A histidine in a loop, with helices on either side, marks the site on this target, a DUF7795 domain-containing protein from rosids. The binder is a nanobody, numbered sequentially along its chain rather than by an antibody scheme. Every structure and binding outcome here comes from computation, not experiment.

Target sequence: MGSDVGKLKSELKEKVLKLFKDFMTRLAKLEELGTSGSKLLTGFKQGLAKSILKELECLLEDVSSAIQTATECLPPAWDNDFSNGLDLQATNDEEDIKSSDLQEPEMTEIAAMMGIIYSMLKKDYAMQEKIVISLNLKSLSVELESYCLMWSLHPFINDEIMHRAWRLIP

Starting nanobody: QVQLQESGGGLVQAGGSLRLSCAASGSTSDINIMGWYRQAPGKEREFVAAINTGGSTLYADSVKGRFTISRDNAKNTVYLQMNSLKPEDTAVYYCAVTLRSGPYIKYWGQGTQVTVSS

This is the structural model for those sequences.
């Protein structure tokens, strides 16, 4: 009777990939809210964005739980990649996820990328909340134009990470 | 789909001026925002200035009053007039554009070196 470790690893990879696809689907919905024109700043769109961010957070927690299960059920050598990835992905200064095989991403690399993307989107949303508050306080026309442009720039989004994430989705 | 070509960088003494240009080619009809970023050695890339199709502008605080961004929509070209240059302005300057259809994704030029000597 063979070992179940290979089957468990395969099932966990499939679960992580499904969570990643779900994550990217919600990201696409969040992006669609941004393409409807910067001058249509409404509380309704902010409410939808906040709801989508909560769903992304839940998916990230589910990925973390799946990787925790693998840590408890798989050999310790597998754990080293996960631990290093989580520590390194917490920084905004540098992307330390280096893969010699870009065609076969590891579960820990996918989880790190999801965490980095969530962090960037959360900062972008915080900026949007500050802009909405500023618009409710009788702003000068020049200030309004500047706030709308800043919103459209998404200054906390690292597009290289976004490009890499989308290449993993067909 | 969008290619960017920067020009106008070089060496200049403090207090001097340079004008950067960036021409976009390819699928340019969807371009929304054109802008400039810079990266000094050992530092993160930082925002400098941006301009939308309608001419609205945004500047980093560090360059306000010294730098002016402008745009020629017919040529799909963005310009950065840099006056009163300081050694702290020394960096590689990158042109960037954002498409209306994909606002999280930017297209980048190769960069042009600006060196301000004291």
């Amino acid at each position: 009777m063979g070992s179940d470790v290979g089957k468990l690893k395969s099932e966990l990879k499939e679960k992580v990939l499904k969570l990643f696809k779900d994550f990217m689907t919600r990201l696409a919905k969040l992006e669609e809210l941004g393409t409807s024109g910067s001058k249509l700043l409404t509380g309704f769109k902010q409410g939808l964005a906040k709801s989508i961010l909560k769903e992304l957070e839940c998916l990230l927690e589910d990925v973390s739980s799946a990787i925790q299960t693998a840590t408890e059920c798989l050999p310790p050598a597998w754990d080293n990649d996960f631990s290093n990835g989580l520590d390194l992905q917490a920084t905004n200064d540098e992307e330390d996820i280096k893969s010699s095989d870009l065609q076969e991403p590891e579960m820990t690399e996918i989880a790190a990328m999801m965490g980095i993307i969530y962090s960037m989107l959360k900062k972008d949303y915080a900026m949007q909340e500050k802009i909405v508050i500023s618009l409710n306080l009788k702003s000068l026309s020049v200030e309004l134009e500047s706030y709308c442009l800043m919103w459209s720039l998404h200054p906390f989004i690292n597009d290289e990470i976004m490009h890499r994430a989308w290449r993993l989705i067909p | 789909q969008v290619q960017l070509q920067e020009s106008g960088g070089g060496l200049v003494q403090a207090g001097g001026s340079l004008r950067l240009s960036c021409a976009a080619s390819g699928s340019t009809s969807d371009i929304n925002i054109m802008g400039w970023y810079r990266q000094a050695p050992g530092k993160e890339r930082e925002f400098v200035a941006a301009i939308n199709t309608g001419g609205s502008t945004l500047y980093a605080d560090s360059v306000k009053g010294r730098f002016t961004i402008s745009r020629d929509n017919a040529k799909n070209t963005v310009y950065l007039q840099m006056n009163s240059l300081k050694p702290e302005d020394t960096a590689v300057y990158y042109c960037a554009v954002t498409l209306r259809s994909g606002p999280y994704i930017k297209y980048w030029g190769q960069g042009t070196q600006v060196t301000v000597s004291s």

That histidine is the target's H154, and the nanobody's CDR3 loop lies against it through P103 and Y104. CDR1, CDR2 and framework residue F47 cover a hydrophobic helical stretch that includes target L149, M150 and L153, while the binder's K106 and W108 meet target D159.

## Variant 1: I33L and S56Y

I33, in CDR1, rests against target L149, S152 and L153, and S56, in CDR2, only grazes target E145 and L149. Together the changes are expected to reduce affinity. No reliable binding pose emerges, so neither the reshaped aliphatic chain nor the added ring can be singled out.

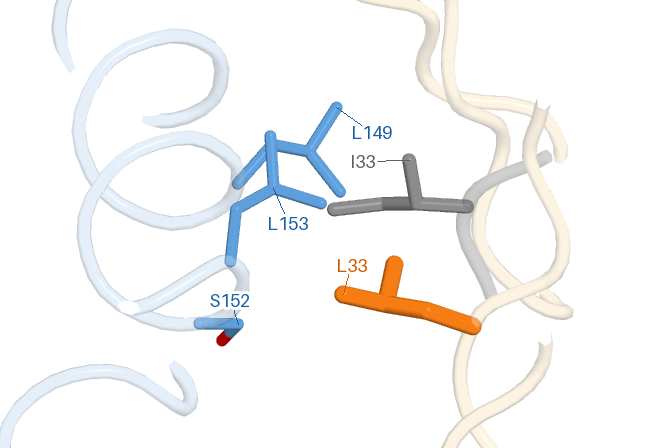
I33L beside target L149, S152 and L153, with the old side chain gray, the new one orange and target residues blue. Dashes in these pictures mark polar contacts in a single prediction; the text goes by what most predictions agree on, which may be fewer bonds.

## Variant 2: I33V and Y104W

I33 now loses a methyl group, and the ring at 104 grows. Y104 sits among target L27, E31, L121, H154 and I157. Predicted binding is improved, and both changes are carried forward.

W104 keeps those neighbors, adds target L30, W151 and M162, and hydrogen-bonds to the backbone of L27. Binder P103 trades target T35 for A28 and W166, while V33 retains only L149. The indole probably fills this largely hydrophobic pocket better than a phenol, though valine's share is not isolated.

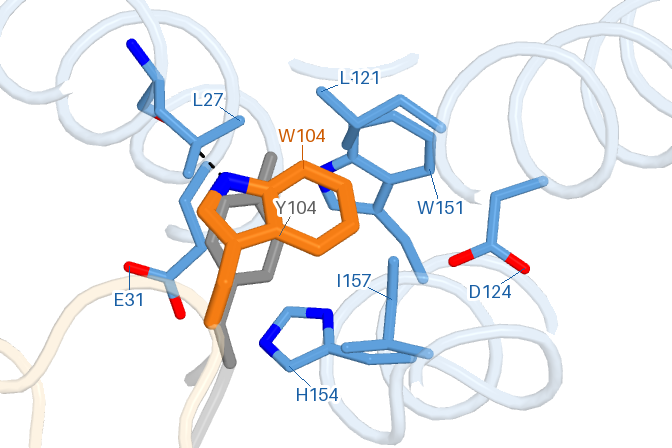
Y104W among target L27, E31, L121, W151, H154 and I157.

## Variant 3: S56G and P103Y

S56 has little contact with the target, whereas P103 lies against target A28 and W166 and hydrogen-bonds to W166 through its backbone. This pair is computed to be strongly unfavorable, with no trustworthy pose. Proline restricts the backbone, so replacing it may loosen the loop that presents W104, although glycine at 56 could also contribute.

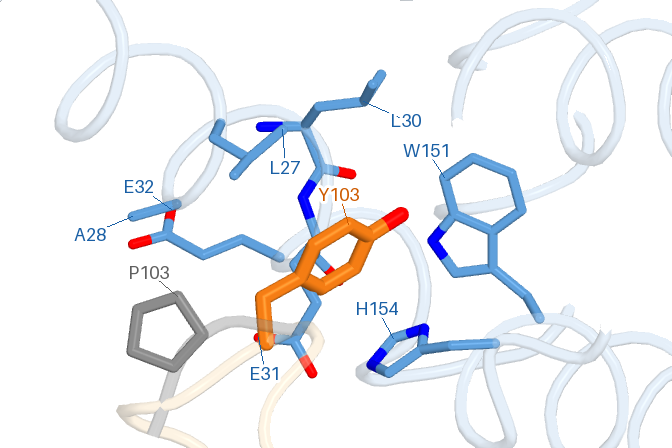
P103Y, laid onto the earlier pose, near target L27, A28, E31 and H154.

## Variant 4: L58F, G102Q and Y107H

L58, in CDR2, covers target L149 and M150. In CDR3, G102 brushes target E31 and Y107 leans on target H163. Predicted binding is sharply reduced. With three changes and no dependable placement of the nanobody, the cause remains open.

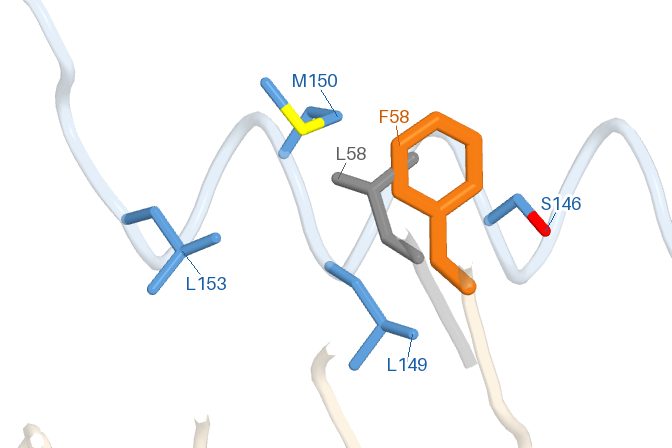
L58F near target S146, L149, M150 and L153.

## Variant 5: S56T, T98Y and Y107F

S56 skims target E145 and L149, T98 in CDR3 skims target S152, and Y107 contacts target H163. The combination is expected to reduce affinity greatly, and the complex cannot be modelled with confidence. Tyrosine at 98 adds the most bulk and may crowd the helix, but the two subtler changes are not cleared.

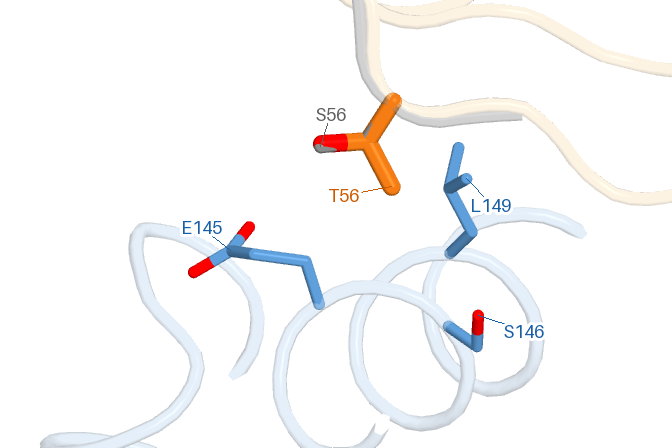
S56T, laid onto the earlier pose, beside target E145, S146 and L149.

## Variant 6: L58E and G102Y

L58 lies on target L149 and M150, and G102 is at the edge of target E31. Replacing both is computed to be very unfavorable. No convincing pose is found. A carboxylate against leucine and methionine would be costly to strip of water, which is one plausible reason; the tyrosine's effect cannot be separated from it.

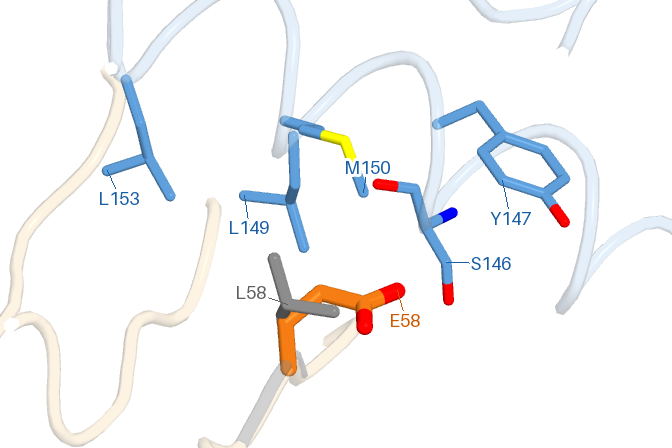
L58E, laid onto the earlier pose, facing target L149, M150 and L153.

## Variant 7: S56H, W104Q and K106H

Alongside the lightly engaged S56, this variant alters two well-connected residues. W104 occupies the pocket by target H154. K106 forms a salt bridge with target D159 and a hydrogen bond to the backbone of L153, while its own backbone bonds to D159 and H163.

Predicted binding is reduced by a wide margin, and the pose becomes uncertain. Glutamine lacks the indole's broad surface, and histidine is shorter than lysine and mostly neutral, so either could plausibly remove an anchor.

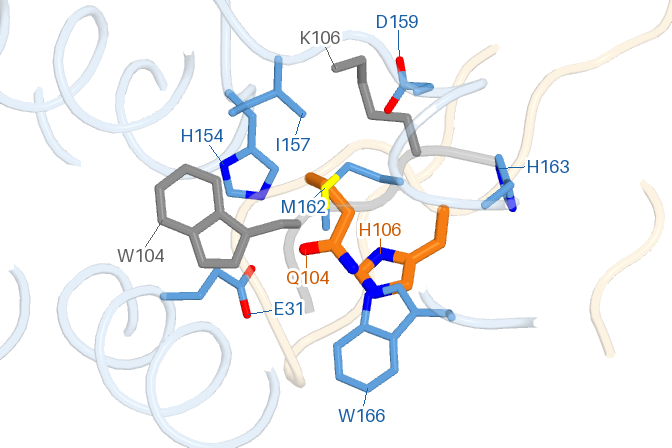
W104Q and K106H, laid onto the earlier pose, near target E31, H154, I157, D159 and H163.

## Variant 8: R100H and I105W

R100, in CDR3, makes no lasting target contact, while I105 nestles against target M162, H163 and W166. The changes are expected to reduce affinity substantially. There is no reliable pose to inspect. Tryptophan may be too large for this spot, though R100 could also matter to the loop's shape.

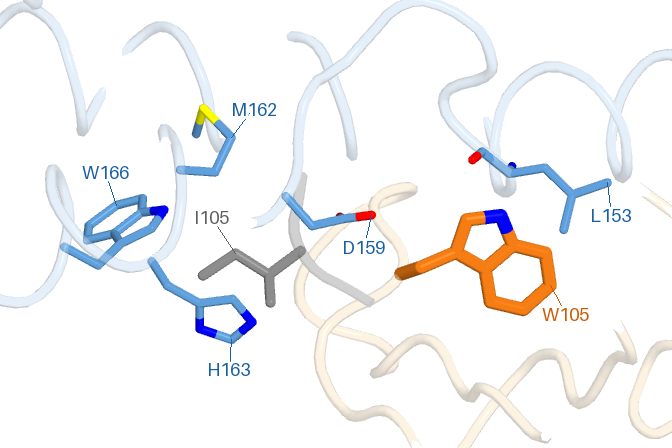
I105W, laid onto the earlier pose, beside target M162, H163 and W166.

## Variant 9: L58F and G102A

Phenylalanine again replaces L58, which covers target L149 and M150, this time with alanine for G102, which grazes target E31. The result is computed to be unfavorable.

F58 keeps leucine's partners and adds target S146, binder F47 reaches M150, and A102 touches nothing steadily. These contacts do not explain the decline. Because a pose survives here, F58 alone is unlikely to explain its loss in variant 4.

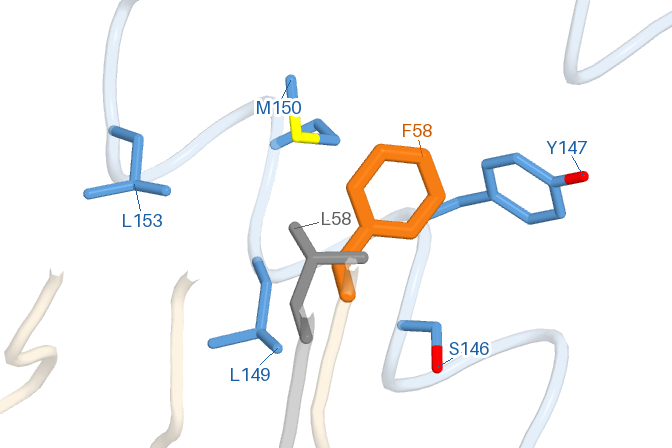
L58F against target S146, L149 and M150.

## Variant 10: T98I, G102F and I105S

All three changes fall in CDR3. T98 and G102 lightly touch target S152 and E31, respectively, and I105 contacts target M162, H163 and W166. This set is expected to enhance affinity, and it becomes the best design so far.

I98 presses on target S152 and L153, F102 lies against W166, and S105 keeps only M162. Binder A50 shifts from target L153 to L149. Isoleucine seems to suit the nonpolar helix face, and the phenyl ring may take over the tryptophan contact that position 105 gives up. No single change can claim the gain.

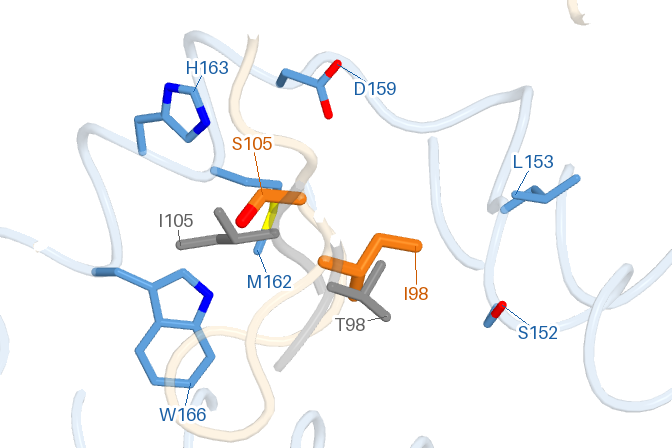
I105S and T98I with target S152, L153, M162, H163 and W166.

## Variant 11: V33I, S101V and S105N

V33 touches target L149, S101 in CDR3 brushes target W166, and S105 contacts target M162. With all three replaced, predicted binding is greatly reduced.

I33 regains target S152 as binder I98 loses it, binder A50 returns to L153, and V101 has no steady partner. N105 leaves M162 and hydrogen-bonds to H163. The contacts hardly account for so large a drop, and a new hydrogen bond evidently does not guarantee a better prediction.

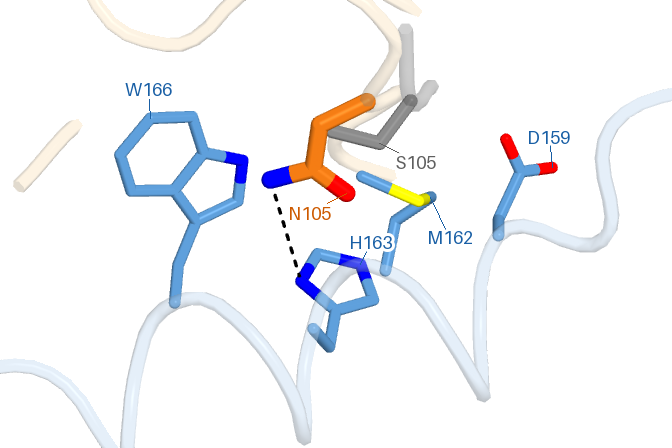
S105N near target D159, M162, H163 and W166.

## Variant 12: I98V, S101T and F102L

I98 rests on target S152 and L153, while S101 grazes target W166 and F102 lies against it. Predicted binding is essentially unchanged, so the variant 10 design stays.

V98 scarcely reaches S152, T101 makes no steady contact, and L102 still meets W166. Binder A50 picks up L153, perhaps offsetting the shorter valine. Position 102 appears to need a nonpolar surface, but not necessarily a ring.

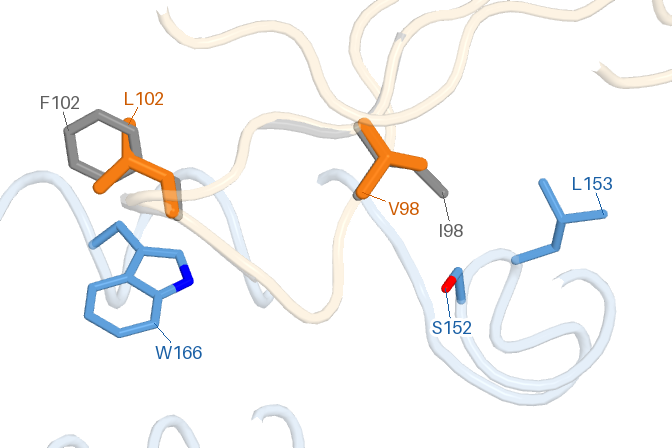
I98V and F102L with target S152, L153 and W166.

## Variant 13: S56M and T57Y

These CDR2 neighbors sit at the rim, S56 just reaching target E145 and L149, and T57 just reaching target S146 and L149. The pair is computed to be favorable and joins the best design so far.

M56 extends along target V142, E145, S146 and L149. Y57 only brushes L149, and binder A50 loses that contact. The geometry points to methionine, whose flexible nonpolar chain may follow the helix in a way the earlier replacements at 56 could not, but it is never tested alone.

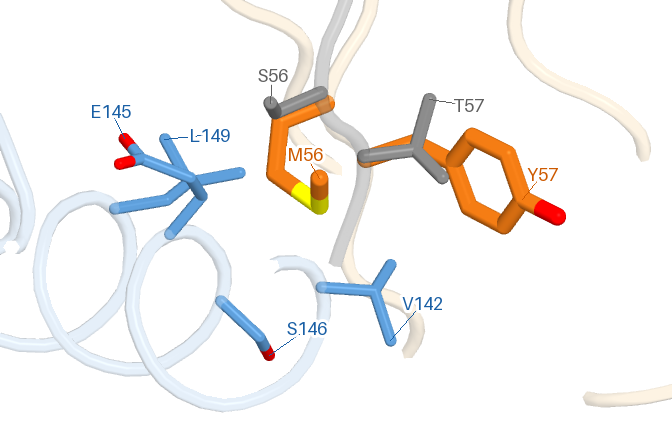
S56M and T57Y along target V142, E145, S146 and L149.

## Variant 14: F102Y and S105H

F102 lies against target W166, and S105 against target M162. Adding a hydroxyl to one and a ring to the other is expected to reduce affinity markedly. No credible pose remains. The result echoes variants 6 and 8, suggesting that tyrosine at 102, a ring at 105, or both fit poorly here.

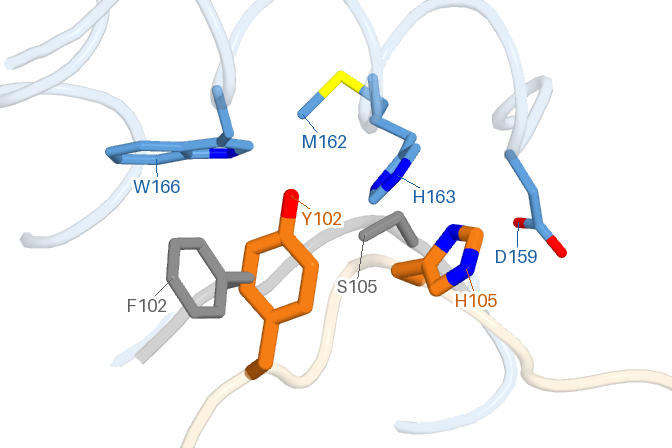
S105H and F102Y, laid onto the earlier pose, near target M162, H163 and W166.

## Variant 15: I98K and P103S

I98 covers target S152 and L153. P103 contacts target A28, E31 and W166, with a backbone hydrogen bond to the last. Predicted binding is severely reduced, and the nanobody has no well-defined placement. Lysine would bring charge against a leucine, and serine would relax the loop; either could be responsible.

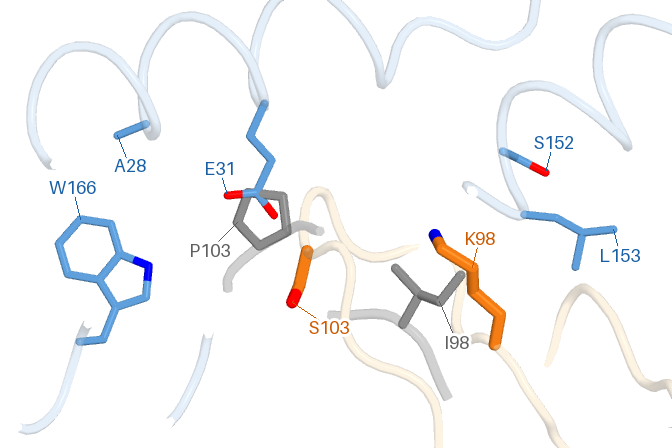
P103S and I98K, laid onto the earlier pose, near target A28, E31, S152, L153 and W166.

## The final design

The best design overall is variant 13, carrying I33V, S56M, T57Y, T98I, G102F, Y104W and I105S. Its predicted binding is much better than the start's, although confidence in the modelled interface is only moderate.

Final nanobody: QVQLQESGGGLVQAGGSLRLSCAASGSTSDINVMGWYRQAPGKEREFVAAINTGGMYLYADSVKGRFTISRDNAKNTVYLQMNSLKPEDTAVYYCAVILRSFPWSKYWGQGTQVTVSS

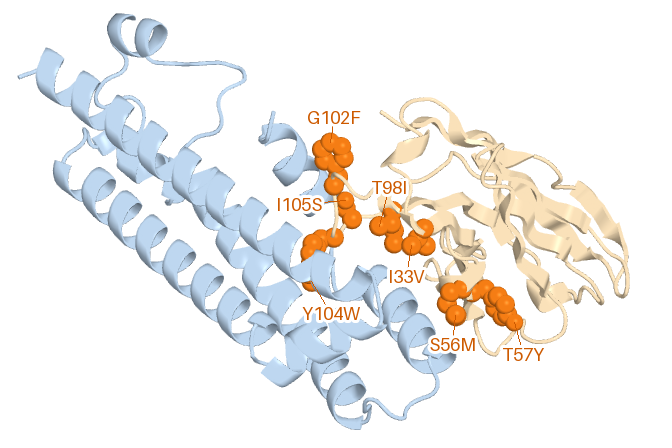
The whole final complex, with the target pale blue, the binder pale orange and side chains that differ from the start as orange spheres.

## What this target wants

The predictions favor a CDR3 anchored by tryptophan at 104, in the pocket lined by target L27, L121, W151, H154 and I157. Beside it they favor proline at 103 and a nonpolar phenylalanine or leucine at 102 against target W166. Serine at 105 suffices for target M162. Binder K106 and W108 supply the polar grip on target D159, and Y107 covers H163.

Along the helix bearing target L149, M150 and L153, the predictions favor moderately sized hydrophobic side chains: valine at 33, methionine at 56, leucine at 58 and isoleucine or valine at 98, supported by F47.

They disfavor charge at 58 or 98, rings at 56, 58, 98 or 105, glutamine or tyrosine at 102, and the tested replacements of P103, W104, K106 and Y107. Every variant combines changes, so these preferences for individual positions remain inferences.